# Shaping a nanobody against a DUF3575 domain protein

A leucine in one of the target's loops sits at a busy meeting point, with several nanobody side chains packed against it and another hydrogen-bonded to its backbone. It belongs to a DUF3575 domain-containing protein from a Bacteroidales bacterium, whose site also includes strands rich in aromatic residues. Every structure and binding outcome here comes from computation, not experiment.

Target sequence: MIKRVLTVFVFLSFTSLIASAQQAASNDDKPRRWFVGGNLGLMIGNVTLIDVSPFVGYMLSERFAVGLGATYKYYHIKNYHFDNYQNRYYHFRSHIYGGPVFARYYISRDFFAHSEYEFLRFRNEIYVDNPSDQRYDRQYVTENVHSMFVGGGYRQRFGSGNAFEIMLLWNLNETLNSPYNNPVIRMGFAIGL

Starting nanobody: EVQLQASGGGFVQPGGSLRLSCAASGYTSPYLGVGWFRQAPGKEREFVSAINLVGSDKTYYADSVKGRFTISRDNSKNTVYLQMNSLRAEDTATYYCAPLISFEQVKRPDRIAYWGQGTQVTVSS

A model of the two together, with the target as the first chain:
């Protein structure tokens, strides 16, 4: 229940931020070069993944954009830890945060090339055996992950300056702690300002 | 407490192959991956290979074994394997598997709190 409330609060916060950006852009008499958007992901089951990844970009030219974003992912595995002292299971939880910087070239109206550097910091909730006290102690362990993506995407434009996007990316920096398997499929949306 | 046990060691001639197994001897405590390490007599314990068990199945190998050893897992049996091919005399060691609560432990094995019993691999003519 509390996790569901926090998820709705984060979602509502993102929508408020997008609405505020649109309000600011509509009051500006300059050509619109800014865009905002997000990538969203949801997987539910024995393994749950929630991915909320807003971004902002700027068209440096008619075809070339740069941008940056903020990423939050929640990763949850049911009954990953068993506590022999209390005969119960604990879940594995990972809070992942960071964000990308990216560059994008629109090859055509609907197709684009994309390159991206992403930094993610994992905060893994683990339970460590304490045999002297016959209990498990909760600890947090951090991992830092650097990814370098290259690839391309397609956007389905709608309305004035809005699009749904799908990308096919390849991570050039495959490390042991990487959460990604190549190829990477990413879905999102963008709203022109 | 250590929850992982290495098995499958033995005697093998140079150029031969051997498959080691790493399985829970009871219930396993929380870990992000499994690392294989080895220790030859009179030497420090050294990293061999590791696998990420949380989502990605990424693998990593020490340079001395890359191309010869393959780490994998069996999801149905919750077991991690180390397939060792083209074995050499310098591969003779006691091999251990250990749970990794952080992937930094690959470089810092002194941070691994629990070690299981190892399995002896001997490569000789």
């Amino acid at each position: 229940m509390i996790k569901r409330v926090l998820t709705v609060f984060v979602f509502l916060s993102f929508t408020s931020l997008i609405a505020s950006a649109q309000q600011a852009a509509s009051n500006d008499d300059k050509p619109r070069r800014w865009f905002v958007g997000g990538n969203l992901g949801l997987m539910i089951g024995n393994v749950t993944l929630i991915d909320v990844s807003p971004f902002v970009g700027y068209m440096l030219s008619e075809r070339f954009a740069v941008g940056l974003g903020a990423t939050y992912k929640y990763y949850h595995i049911k009954n990953y830890h068993f506590d022999n002292y209390q005969n119960r299971y604990y879940h594995f939880r990972s809070h992942i945060y960071g964000g990308p910087v990216f560059a994008r070239y629109y090859i055509s109206r609907d197709f684009f090339a994309h390159s991206e550097y992403e930094f993610l910091r994992f905060r893994n909730e683990i339970y460590v055996d304490n045999p002297s006290d016959q209990r498990y102690d909760r600890q947090y362990v951090t991992e830092n992950v650097h990814s370098m993506f290259v690839g391309g995407g397609y956007r389905q434009r709608f309305g004035s300056g809005n699009a749904f996007e799908i990308m096919l990316l390849w991570n050039l920096n495959e490390t042991l702690n990487s959460p990604y398997n190549n190829p990477v499929i990413r879905m999102g949306f963008a709203i022109g300002l | 407490e250590v929850q992982l046990q290495a098995s499958g060691g033995g005697f093998v001639q140079p150029g031969g192959s051997l498959r080691l197994s790493c399985a829970a001897s009871g219930y396993t405590s929380p870990y992000l991956g499994v690392g294989w390490f080895r220790q030859a007599p009179g030497k420090e314990r050294e990293f061999v290979s590791a696998i990420n068990l949380v989502g990605s199945d990424k693998t990593y190998y020490a340079d001395s074994v890359k191309g010869r050893f393959t780490i994998s897992r069996d999801n149905s049996k919750n077991t991690v394997y180390l397939q060792m091919n083209s074995l050499r005399a310098e591969d003779t060691a006691t091999y251990y598997c250990a749970p990794l609560i952080s992937f930094e432990q690959v470089k810092r094995p002194d941070r691994i709190a629990y070690w299981g019993q190892g399995t002896q691999v001997t490569v000789s003519s």

Residues are numbered sequentially along each chain, not by an antibody scheme. Each round changes the nanobody and is judged against the parent sequence, the best design so far.

## Round 1: glycine 55 to methionine

Gly55, in CDR2, only grazes the target's Tyr75. Does methionine here improve binding?

Prediction: Yes, and it joins the parent sequence. Met55 lies against the target's Tyr75, Phe92, Ile96, Phe122 and Pro179. Its long, flexible side chain probably covers a hydrophobic patch that glycine leaves bare.

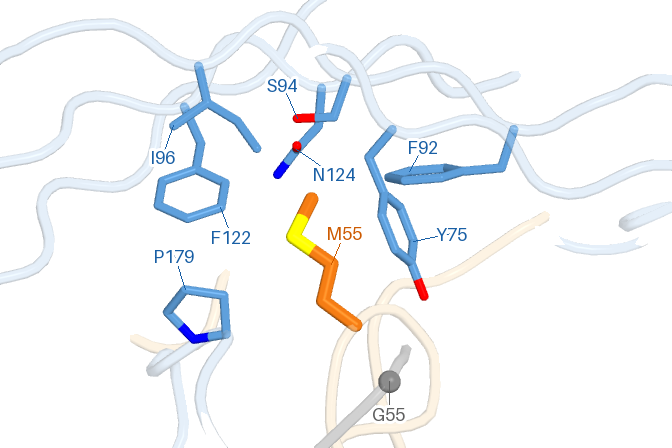
Glycine 55 to methionine near the target's Tyr75, Phe92, Ile96, Phe122 and Pro179, with the old residue gray, the new one orange and target residues blue. Each close-up shows one of several predicted models, with close polar atoms joined by dashes; the description keeps to bonds found in a majority of the models.

## Round 2: isoleucine 101 to tryptophan

Ile101, in CDR3, rests on the target's Ile126. Does tryptophan compromise recognition?

Prediction: Yes, recognition suffers, so isoleucine stays. Trp101 meets the same Ile126 and finds no new partner, suggesting that its extra bulk has little to offer here.

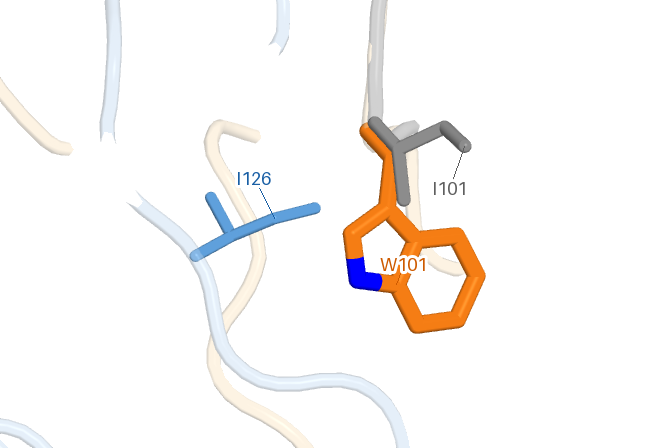
Isoleucine 101 to tryptophan beside the target's Ile126.

## Round 3: methionine 55 to alanine

Met55 spans the hydrophobic patch around the target's Tyr75 and Phe122. Does alanine make the association less stable?

Prediction: Yes, it becomes less stable, and methionine is kept. Ala55 merely brushes the target's Tyr75 and Pro179. Like glycine, it seems too short to cover the patch.

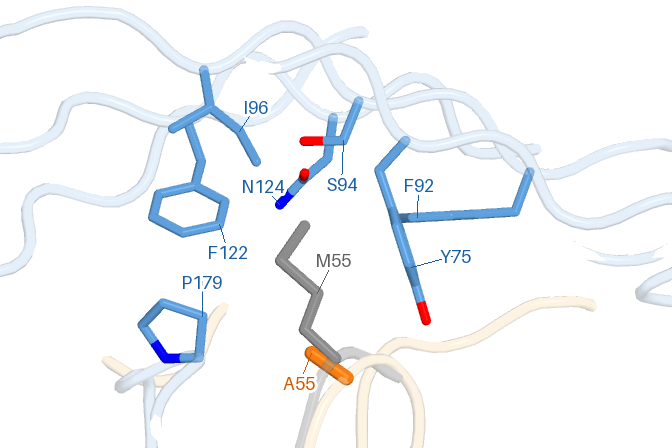
Methionine 55 to alanine, with the target's Tyr75, Phe92, Ile96, Phe122 and Pro179.

## Round 4: leucine 32 to asparagine

Leu32, in CDR1, leans on the target's Phe92. Does asparagine improve binding?

Prediction: No, binding is far worse, and the change is dropped. Asn32 makes only glancing contact with the target's Phe92, Asn124 and Glu143. A polar amide is probably a poor substitute for hydrocarbon against that ring.

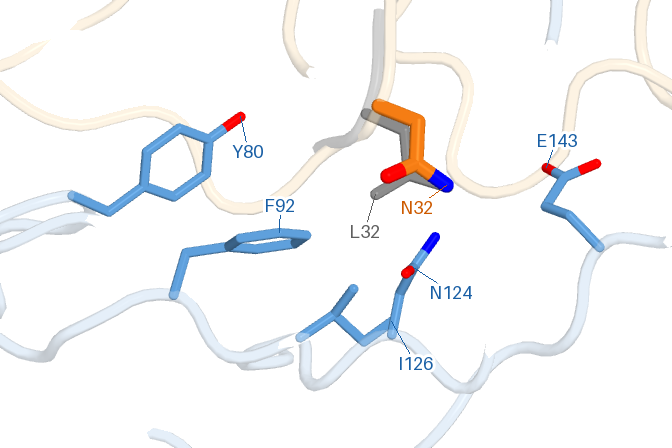
Leucine 32 to asparagine near the target's Phe92, Asn124 and Glu143.

## Round 5: tyrosine 27 to phenylalanine, leucine 32 to asparagine

In CDR1, Tyr27 now touches the target's Asn84, while Leu32 meets its Phe92. Does changing both compromise recognition?

Prediction: Yes, severely, and neither change is kept. Phe27 lies against the target's Asp129, and Asn32 hydrogen-bonds to its Glu143, which apparently cannot replace the lost packing. Asn32 alone already brings a large predicted loss, so Phe27's own effect is unclear.

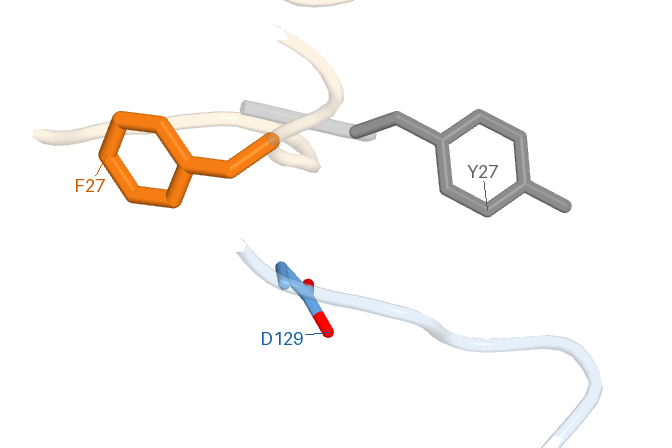
Tyrosine 27 to phenylalanine near the target's Asp129, with the old nanobody overlaid on the new pose.

## Round 6: threonine 28 to asparagine

Thr28, in CDR1, makes a backbone hydrogen bond with the target's His81. Does asparagine make the association less stable?

Prediction: No, it becomes more stable, and Asn28 enters the parent sequence. It packs against His81, while the backbone of the nanobody's Asp57 gains a hydrogen bond to the target's Asn181. Either might contribute.

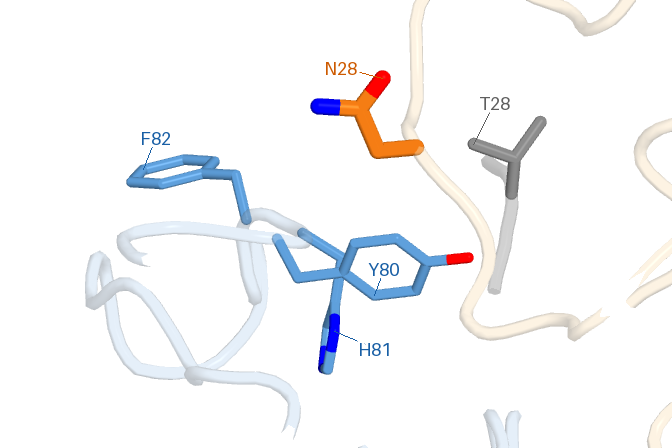
Threonine 28 to asparagine by the target's Tyr80, His81 and Phe82, with the old nanobody overlaid on the new pose.

## Round 7: serine 56 to alanine

Ser56, in CDR2, hydrogen-bonds to the backbone of the target's Ser178 and touches its Pro179. Does alanine improve binding?

Prediction: No, it makes binding worse, so serine remains. Ala56 only skims the target's Asn181, and the nanobody's Asp57 loses its bond there. The serine hydroxyl likely helps fasten CDR2 to this loop.

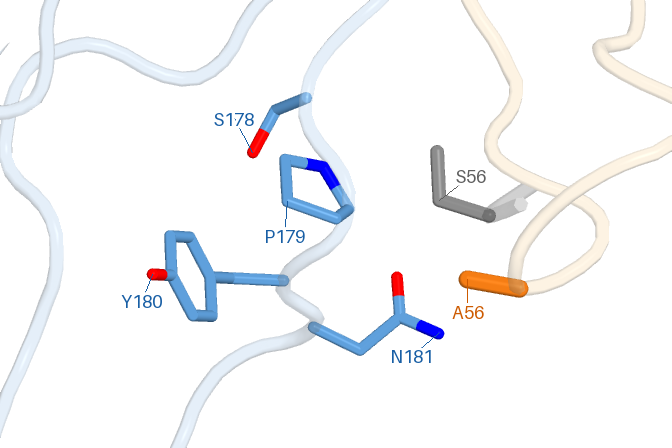
Serine 56 to alanine beside the target's Ser178, Pro179, Tyr180 and Asn181.

## Round 8: serine 29 to methionine, tyrosine 31 to arginine

In CDR1, Ser29 lightly touches the target's His81, and Tyr31 bonds through its backbone to the target's Tyr80. Does this pair of changes compromise recognition?

Prediction: Yes, and both are set aside. Met29 only grazes Tyr80 and His81, and Arg31 keeps the backbone bond. These contacts do not explain the loss, and neither change can be singled out.

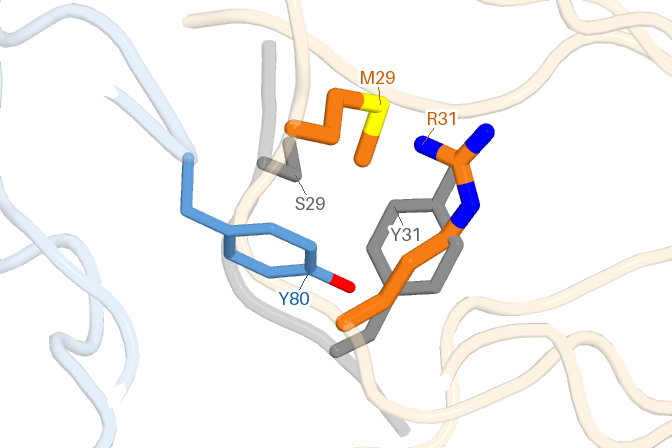
Serine 29 to methionine and tyrosine 31 to arginine near the target's Tyr80.

## Round 9: asparagine 52 to isoleucine

Asn52, in CDR2, hydrogen-bonds to the backbone of the target's Leu176, the leucine we began with. Does isoleucine make the association less stable?

Prediction: Yes, much less stable, so asparagine stays. Ile52 packs against Leu176 but cannot supply the hydrogen bond, and the nanobody's Ser56 loses its own bond to the loop. The target's backbone here probably needs a polar partner.

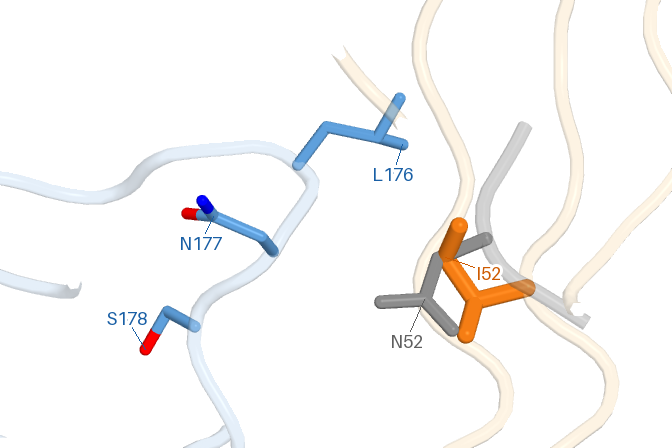
Asparagine 52 to isoleucine by the target's Leu176, Asn177 and Ser178.

## Round 10: leucine 32 to isoleucine, lysine 58 to leucine

Leu32 sits on the target's Phe92. Lys58, in CDR2, forms a salt bridge with the target's Glu174 and touches its Leu176. Do these changes together improve binding?

Prediction: Yes, and both go into the parent sequence. Ile32 still meets Phe92, while Leu58 lies against the target's Glu174 and Ser178. Salt bridges must compete with water, which may make this one dispensable, but this round cannot divide the credit.

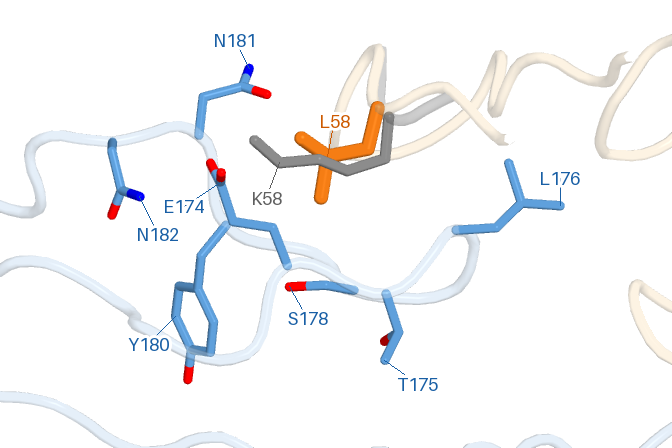
Lysine 58 to leucine near the target's Glu174, Leu176 and Ser178.

## Round 11: isoleucine 32 to leucine

Ile32 contacts the target's Phe92. Does going back to leucine compromise recognition?

Prediction: No, recognition is essentially unaffected, and Ile32 stays. Leu32 reaches the target's Phe92 and Ile126. Either branched hydrocarbon seems to serve, which points to Leu58 as the source of the previous gain.

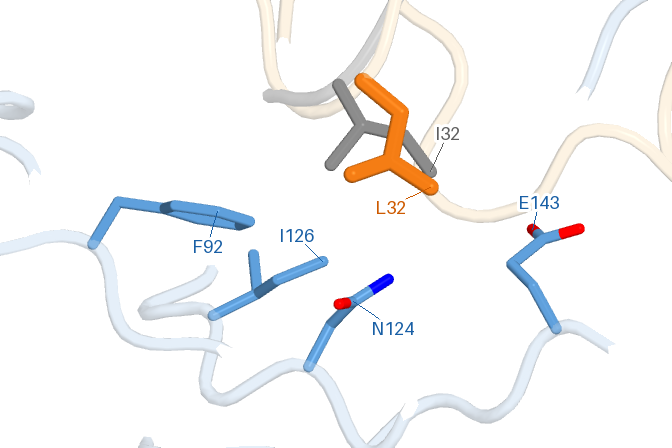
Isoleucine 32 to leucine among the target's Phe92, Asn124, Ile126 and Glu143.

## Round 12: asparagine 28 to alanine

In the current parent sequence, Asn28 has no lasting contact with the target. Does alanine make the association less stable?

Prediction: No, stability is about the same, and Asn28 is retained. Ala28 has no settled partner either. The predicted gain in round 6 may therefore owe more to removing threonine than to adding an amide.

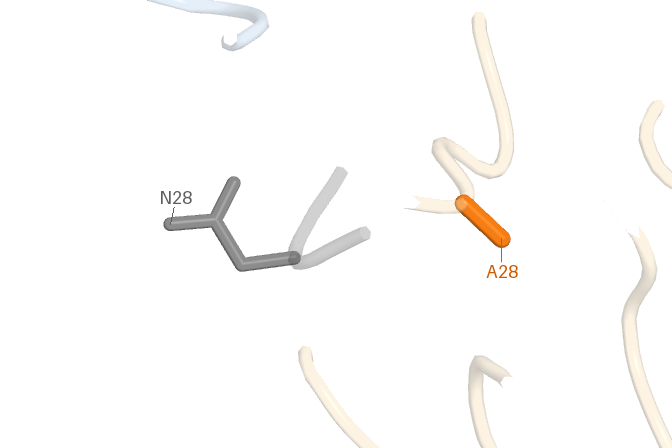
Asparagine 28 to alanine, with the old nanobody overlaid on the new pose and no target residue near enough to draw.

## Round 13: asparagine 52 to valine

Asn52 still bonds to the backbone of the target's Leu176. Does valine improve binding?

Prediction: No, it makes binding far worse and is discarded. Val52 rests against Leu176 without a hydrogen bond. Since the larger isoleucine fares similarly, the missing amide is a likelier cause than size.

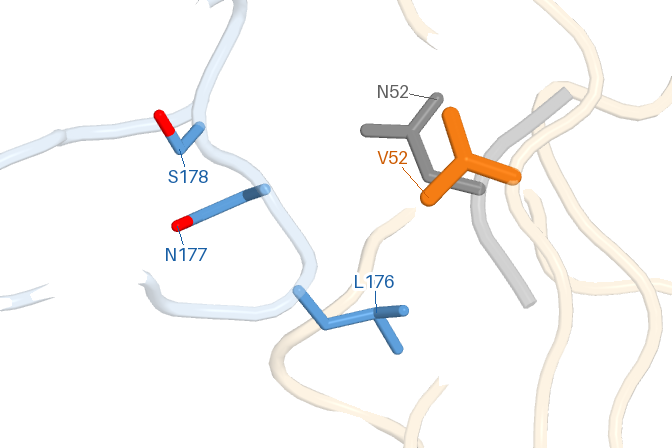
Asparagine 52 to valine by the target's Leu176, Asn177 and Ser178.

## Round 14: glycine 26 to alanine

Gly26, in CDR1, makes no consistent contact with the target. Does alanine compromise recognition?

Prediction: No, recognition hardly shifts, and glycine remains. Ala26 also stays clear of the target, so its methyl group presumably has little to affect.

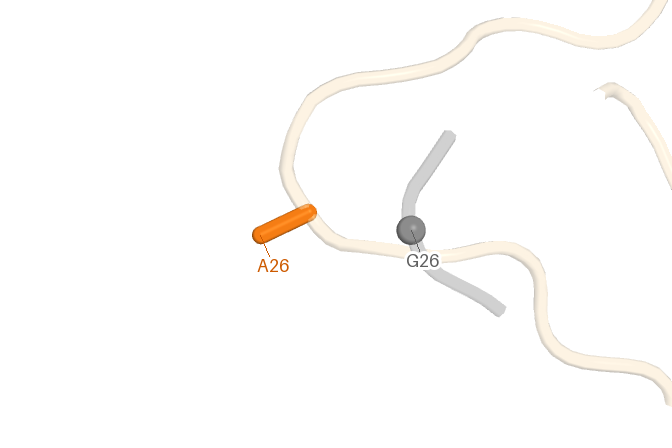
Glycine 26 to alanine, with the old nanobody overlaid on the new pose and no target residue in drawing range.

## Round 15: threonine 59 to valine

Thr59, in CDR2, just brushes the target's Leu176. Does valine make the association less stable?

Prediction: No, stability is much the same, and threonine is kept. Val59 makes the same faint contact, suggesting that the hydroxyl matters little.

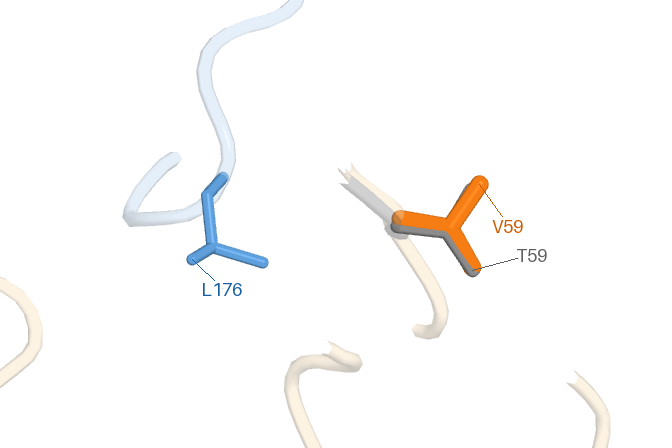
Threonine 59 to valine near the target's Leu176.

## What this target wants

The best design comes from round 10 and carries Asn28, Ile32, Met55 and Leu58. It is predicted to bind far better than the starting nanobody, with a confidently modelled interface.

Final nanobody: EVQLQASGGGFVQPGGSLRLSCAASGYNSPYIGVGWFRQAPGKEREFVSAINLVMSDLTYYADSVKGRFTISRDNSKNTVYLQMNSLRAEDTATYYCAPLISFEQVKRPDRIAYWGQGTQVTVSS

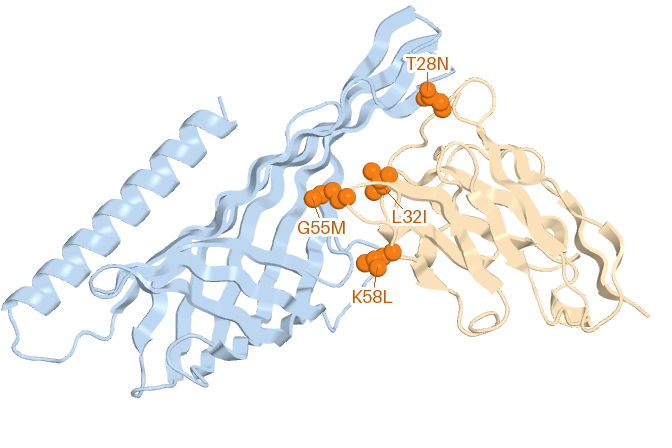
The final complex, with the target pale blue, the nanobody pale orange and side chains that differ from the start as orange spheres.

The predictions favor hydrophobic side chains on the target's strands: a long one at nanobody position 55 for the patch around Tyr75, Ile96 and Phe122, leucine or isoleucine at 32 against Phe92, and isoleucine at 101 against Ile126.

Along the target's Leu176 loop, they favor backbone hydrogen bonds from the nanobody's Asn52 and Ser56, with leucine over lysine at 58. The nanobody's Ala50, Tyr60 and Phe103 also surround Leu176, and its Ser102 and Phe103 bond to the target's Glu143, though none of these four is varied.

Nanobody positions 26 and 59 tolerate the small changes tried, and 28 accepts asparagine or alanine. The predictions argue against a tiny residue at 55, alanine at 56, tryptophan at 101 and the pairing of Met29 with Arg31, and most strongly against asparagine at 32 or a branched hydrocarbon at 52.